# Fitting a nanobody to an ABM domain

A glutamate sits on one strand of our target, an ABM domain-containing protein from Actinomycetes, with its negative charge between a valine and an isoleucine. This stretch and the nearby helices form the site for a 122-residue nanobody.

Target sequence: MPYFVEFVHYRTDLPEDRLVALRSAAILAVRDAHPDLLSVPALSRGEDGSWTDVWIYRTQEAAEKANAGAGDIPEFTAFAGALSGVEITAGHMPESAVSPL

Starting nanobody: QVQLQESGGGLVQAGGSLRLSCAAAGRTSGIFLRGWFRQAPGKEREFVGTMLWVYGSAYYADSVKGRFIISRDNAKNTVYLQMNSLKPEDTAVYYCAASEKYDRDNEDKYYWGQGTQVTVSS

All structures and effects here are computed, not measured. Numbering runs sequentially along each chain, with no antibody scheme.

That glutamate is the target's Glu87, and it starts out paired with the binder's Arg104. Each variant is built on and compared with the template, the best design so far. Mutations always belong to the binder.

## 1. G30S+R104F

Can we order G30S+R104F without worrying about losing binding? No, predicted binding drops. In CDR3, Arg104's salt bridge to target Glu87 gives way to a phenylalanine that grazes Ile88. CDR1 position 30 trades a faint contact with target Glu64 for one with Ala68. The pose shifts too, and neither mutation can be blamed alone.

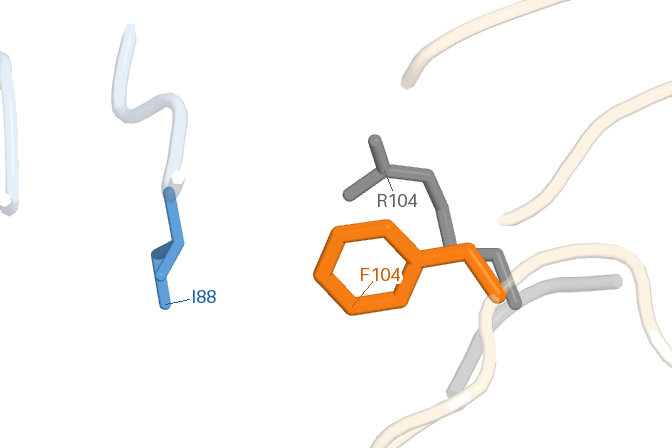
R104F near Ile88, with the old binder laid onto the new pose; close-ups show old side chains in gray, new ones in orange and target residues in blue. Dashes in these pictures mark polar contacts in a single prediction; the text counts only contacts that most of the models share.

## 2. S57G

Is binding gained or reduced with S57G? Sharply reduced, the prediction says. Ser57 in CDR2 rests against target Val86 and hydrogen-bonds to its backbone. Glycine yields no reliable pose, perhaps because it removes the hydroxyl and loosens the loop.

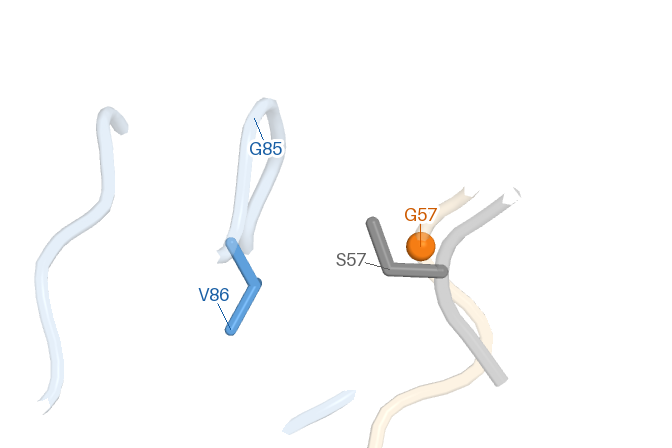
S57G with target Gly85 and Val86.

## 3. S57L

Say we engineer S57L instead: gain, loss or no real change? A large predicted loss, again without a credible pose. Leucine offers more surface to target Val86 but no hydroxyl. Together, the two substitutions suggest this spot needs a small hydrogen-bonding side chain.

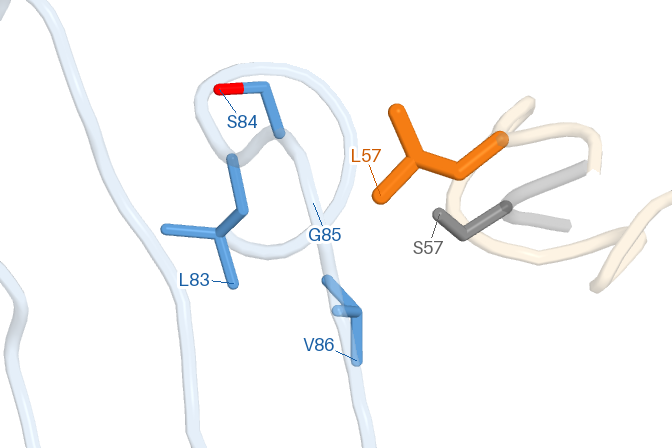
S57L beside target Leu83, Ser84, Gly85 and Val86.

## 4. F32Y

In short, what should F32Y do? It is expected to diminish binding. Phe32 in CDR1 lies against the target's helical Glu64 and Asn67, while tyrosine keeps only Asn67. The extra hydroxyl may fit poorly, and a new contact between binder Tyr59 and target Gly85 does not compensate.

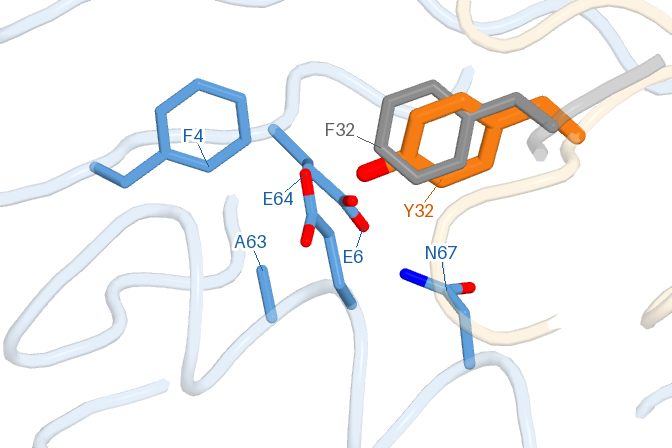
F32Y among target Phe4, Glu6, Ala63, Glu64 and Asn67.

## 5. Y59R

Is the Y59R variant a stronger binder than the template? Yes, it is predicted to be stronger. Tyr59 in CDR2 has no lasting target contact, whereas arginine forms a salt bridge with Glu87, plausibly the source of the gain. Binder Arg104 also picks up a hydrogen bond to the target's Val86 backbone. This becomes the template.

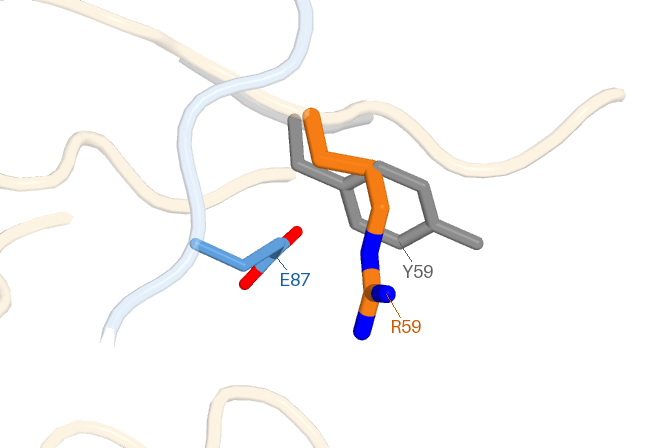
Y59R with target Glu87.

## 6. G30R+Y102K

Does G30R+Y102K bind more tightly than the template? No, modelled binding is far weaker, with no dependable pose. Gly30 only brushes target Glu64, but Tyr102 in CDR3 hydrogen-bonds to Glu6 and Asn67 and covers Ile88 and Ala90. Losing that ring is a plausible cause, though the paired mutations leave it open.

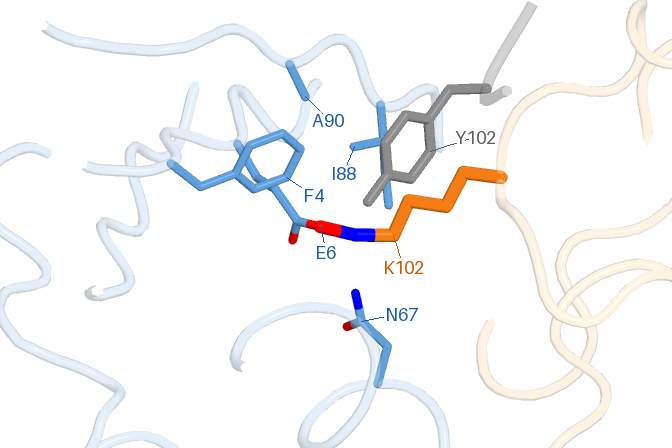
Y102K among target Phe4, Glu6, Asn67, Ile88 and Ala90.

## 7. G30S

Can we safely order G30S alone? Yes, predicted binding holds steady. Serine firms up glycine's slight contact with target Glu64 to no clear benefit, so the template keeps Gly30. This hints that R104F drove the loss in variant 1, although the template has since changed.

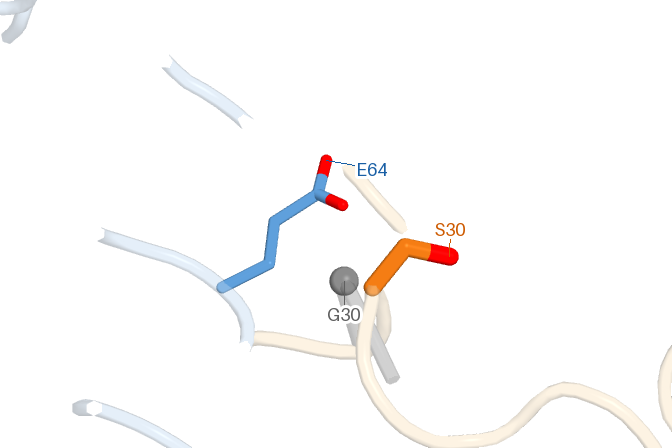
G30S with target Glu64.

## 8. Y55N

Does Y55N gain binding or reduce it? It greatly reduces predicted binding, and the pose becomes uncertain. Tyr55 in CDR2 nestles among the target's Val8, Phe76, Ala80, Leu83, Val86 and Ile88. Small, polar asparagine probably cannot fill that hydrophobic pocket.

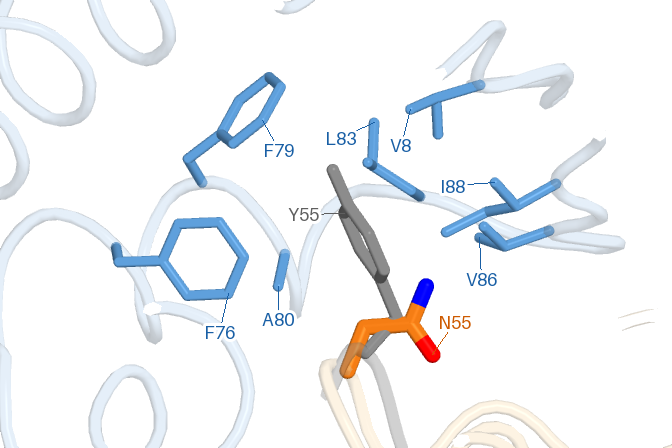
Y55N laid onto the earlier pose, among target Val8, Phe76, Phe79, Ala80, Leu83, Val86 and Ile88.

## 9. V54Y+R59Y

Suppose we build V54Y+R59Y: gain, loss or neither? A heavy computed loss, with no trustworthy pose. Val54 in CDR2 fits against target Asn67 and Phe76, where tyrosine may be too bulky. Reverting Arg59 also removes a charged partner of target Glu87, so either mutation could contribute.

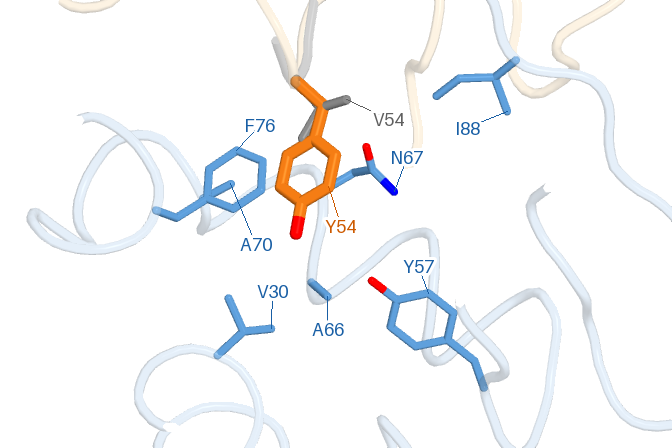
V54Y near target Val30, Tyr57, Ala66, Asn67, Ala70, Phe76 and Ile88.

## 10. R104H

What is the expected effect of R104H? Greatly diminished binding, and the complex can't be placed with confidence. Arg104 lies along target Glu87, pairs with its charge and hydrogen-bonds to the Val86 backbone. Histidine, shorter and mostly neutral, is unlikely to do all three.

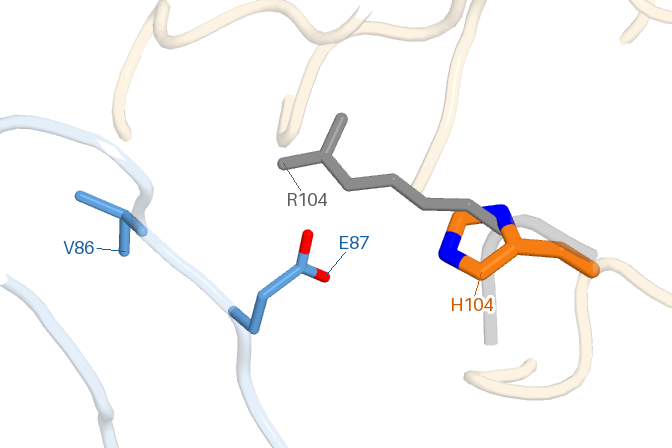
R104H laid onto the earlier pose, with target Val86 and Glu87.

## 11. S29T+F32T

Is S29T+F32T stronger than the template? Yes, according to the prediction. In CDR1, Thr29 settles against target Glu64, which serine only skims. Thr32 gives up phenylalanine's contacts with Glu64 and Asn67, so that ring appears dispensable here. Neither mutation can take sole credit, and both enter the template.

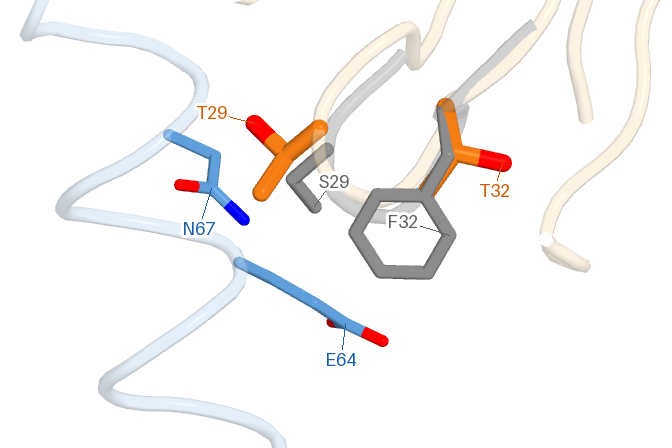
S29T+F32T with target Glu64 and Asn67.

## 12. T29V+L52G

Does T29V+L52G grip the target more tightly? No, predicted binding is much weaker, and no convincing pose emerges. Valine removes the hydroxyl from Thr29, next to target Glu64. Glycine strips away Leu52, the CDR2 side chain spanning target Val86, Glu87 and Ile88. That looks the costlier change, but neither is tested alone.

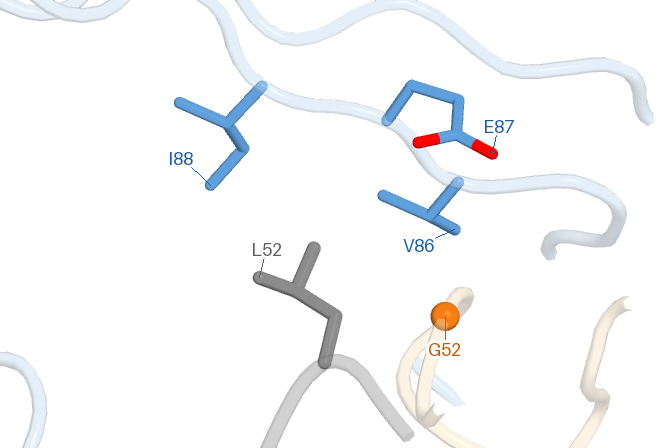
L52G laid onto the earlier pose, with target Val86, Glu87 and Ile88.

## 13. Y102G

Can we order Y102G and count on keeping binding? No, binding is expected to drop steeply. Tyr102's hydrogen bond to target Glu6 and its packing against Ile88 and Ala90 disappear. The binder docks differently, with Gly102 making a backbone-to-backbone hydrogen bond to target Leu83, which suggests the ring helps set the orientation.

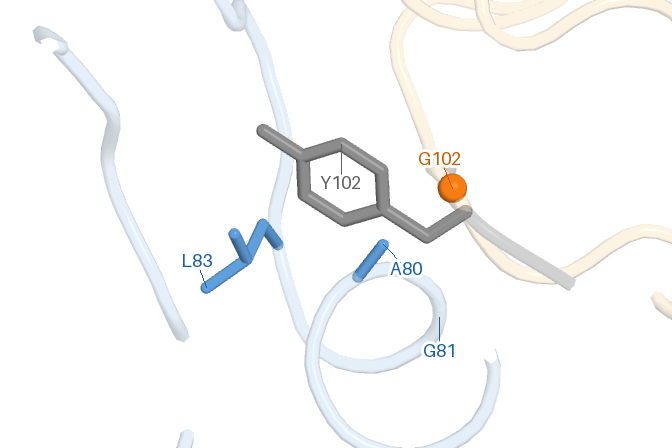
Y102G near target Ala80, Gly81 and Leu83, with the old binder laid onto the new pose.

## 14. K109D

Is binding gained or reduced with K109D? Gained, in the prediction. Neither lysine nor aspartate at this CDR3 position makes a stable target contact, so contacts don't explain the result. The charge reversal might influence the loop's shape. Asp109 joins the template.

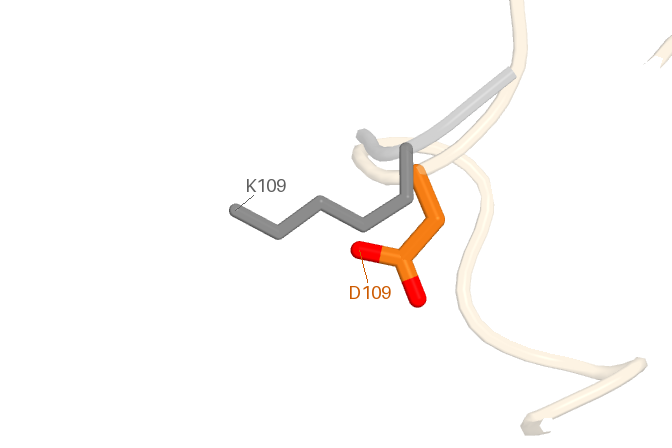
K109D, with no target residue close enough to draw.

## 15. R104F

Say we make R104F by itself: gain, loss or no change? A large modelled loss, without a reliable pose. Phenylalanine can replace neither Arg104's salt bridge to target Glu87 nor its hydrogen bond to the Val86 backbone. As with histidine, a ring seems a poor substitute for a long, charged side chain.

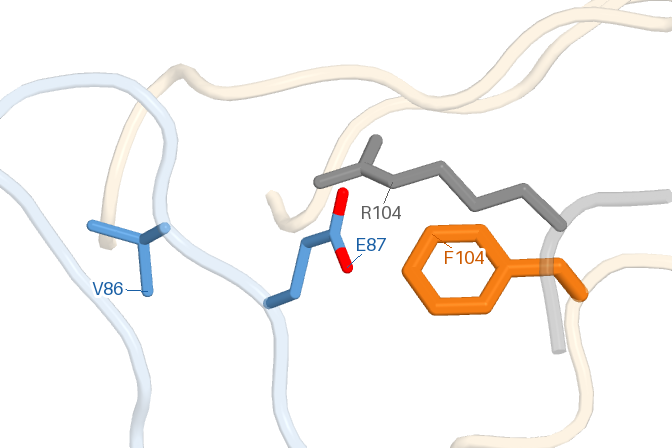
R104F with target Val86 and Glu87.

## 16. R59N

Briefly, what should we expect from R59N? Diminished binding is predicted. Arg59's salt bridge shrinks to a glancing contact with target Glu87. Asparagine is polar, but apparently lacks the necessary reach and charge.

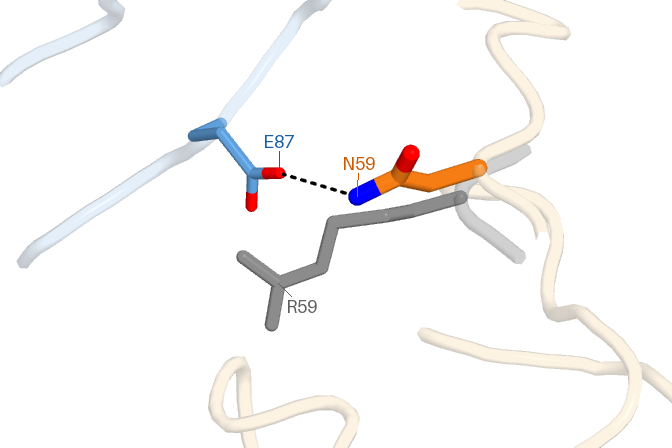
R59N with target Glu87.

## 17. Y102R

Is Y102R a stronger binder than the template? No, it is predicted to be far weaker. Arginine forms a salt bridge with target Glu6, hydrogen-bonds to Asn67 and still touches Ile88, but loses tyrosine's contact with Ala90.

Elsewhere, the binder's Thr32, Ser57 and Lys101 gain contacts while Thr29, Leu52 and Val54 each lose one. A new salt bridge seemingly cannot replace the fit of the ring.

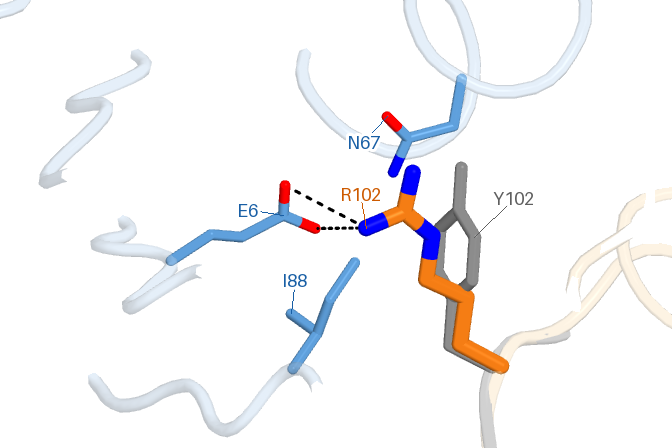
Y102R near target Glu6, Asn67 and Ile88, with the old binder laid onto the new pose.

## 18. R59Y

Does R59Y alone bind more tightly than the template? No, computed binding is weaker. This time tyrosine lies against target Gly85, Val86 and Glu87 and hydrogen-bonds to the backbone of the first two. However, Arg59's salt bridge is gone, and binder Arg104 loses its Val86 hydrogen bond and its packing against Glu87. Charge appears to matter more here than added surface.

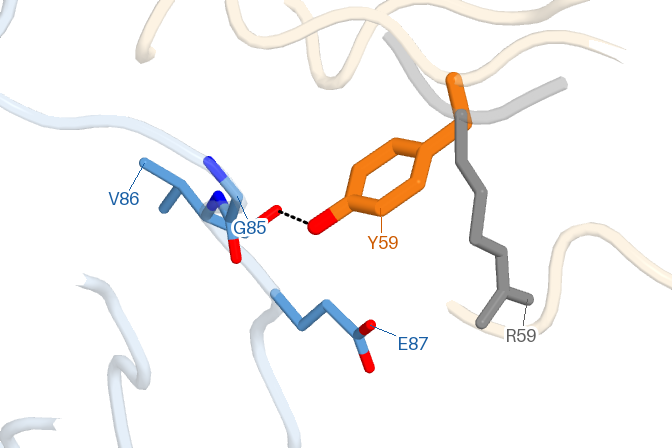
R59Y with target Gly85, Val86 and Glu87.

## What this target wants

The best design is variant 14, carrying S29T+F32T+Y59R+K109D. It has a confidently modelled interface and is predicted to bind far better than the starting nanobody.

Final sequence: QVQLQESGGGLVQAGGSLRLSCAAAGRTTGITLRGWFRQAPGKEREFVGTMLWVYGSARYADSVKGRFIISRDNAKNTVYLQMNSLKPEDTAVYYCAASEKYDRDNEDDYYWGQGTQVTVSS

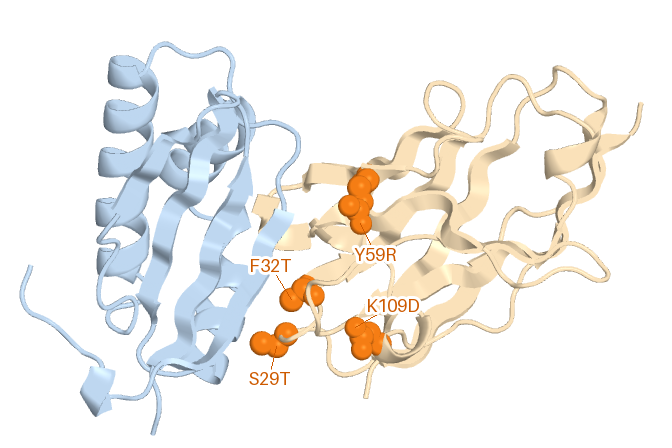
The final complex, with the target in pale blue, the binder in pale orange and side chains that differ from the start as orange spheres.

The predictions favor arginines at binder positions 59 and 104, both paired with target Glu87. They also favor two tyrosines: Tyr55 in the hydrophobic pocket, and Tyr102 covering target Ile88 and Ala90 while hydrogen-bonding to Glu6. Small, polar Ser57 suits the target's Val86 backbone. The binder's aliphatic Leu52 and Val54 look worth keeping, though each was changed only in a pair.

In CDR1, the predictions favor Thr29 and Thr32 together, with Thr29 and Arg27 meeting target Glu64. Asp109 is preferred over lysine for reasons that remain unclear.

They argue against removing either arginine's charge, giving up either tyrosine ring, putting glycine or leucine at 57, or putting tyrosine at 32. Even a new salt bridge can be a poor trade when it costs a well-fitted aromatic side chain.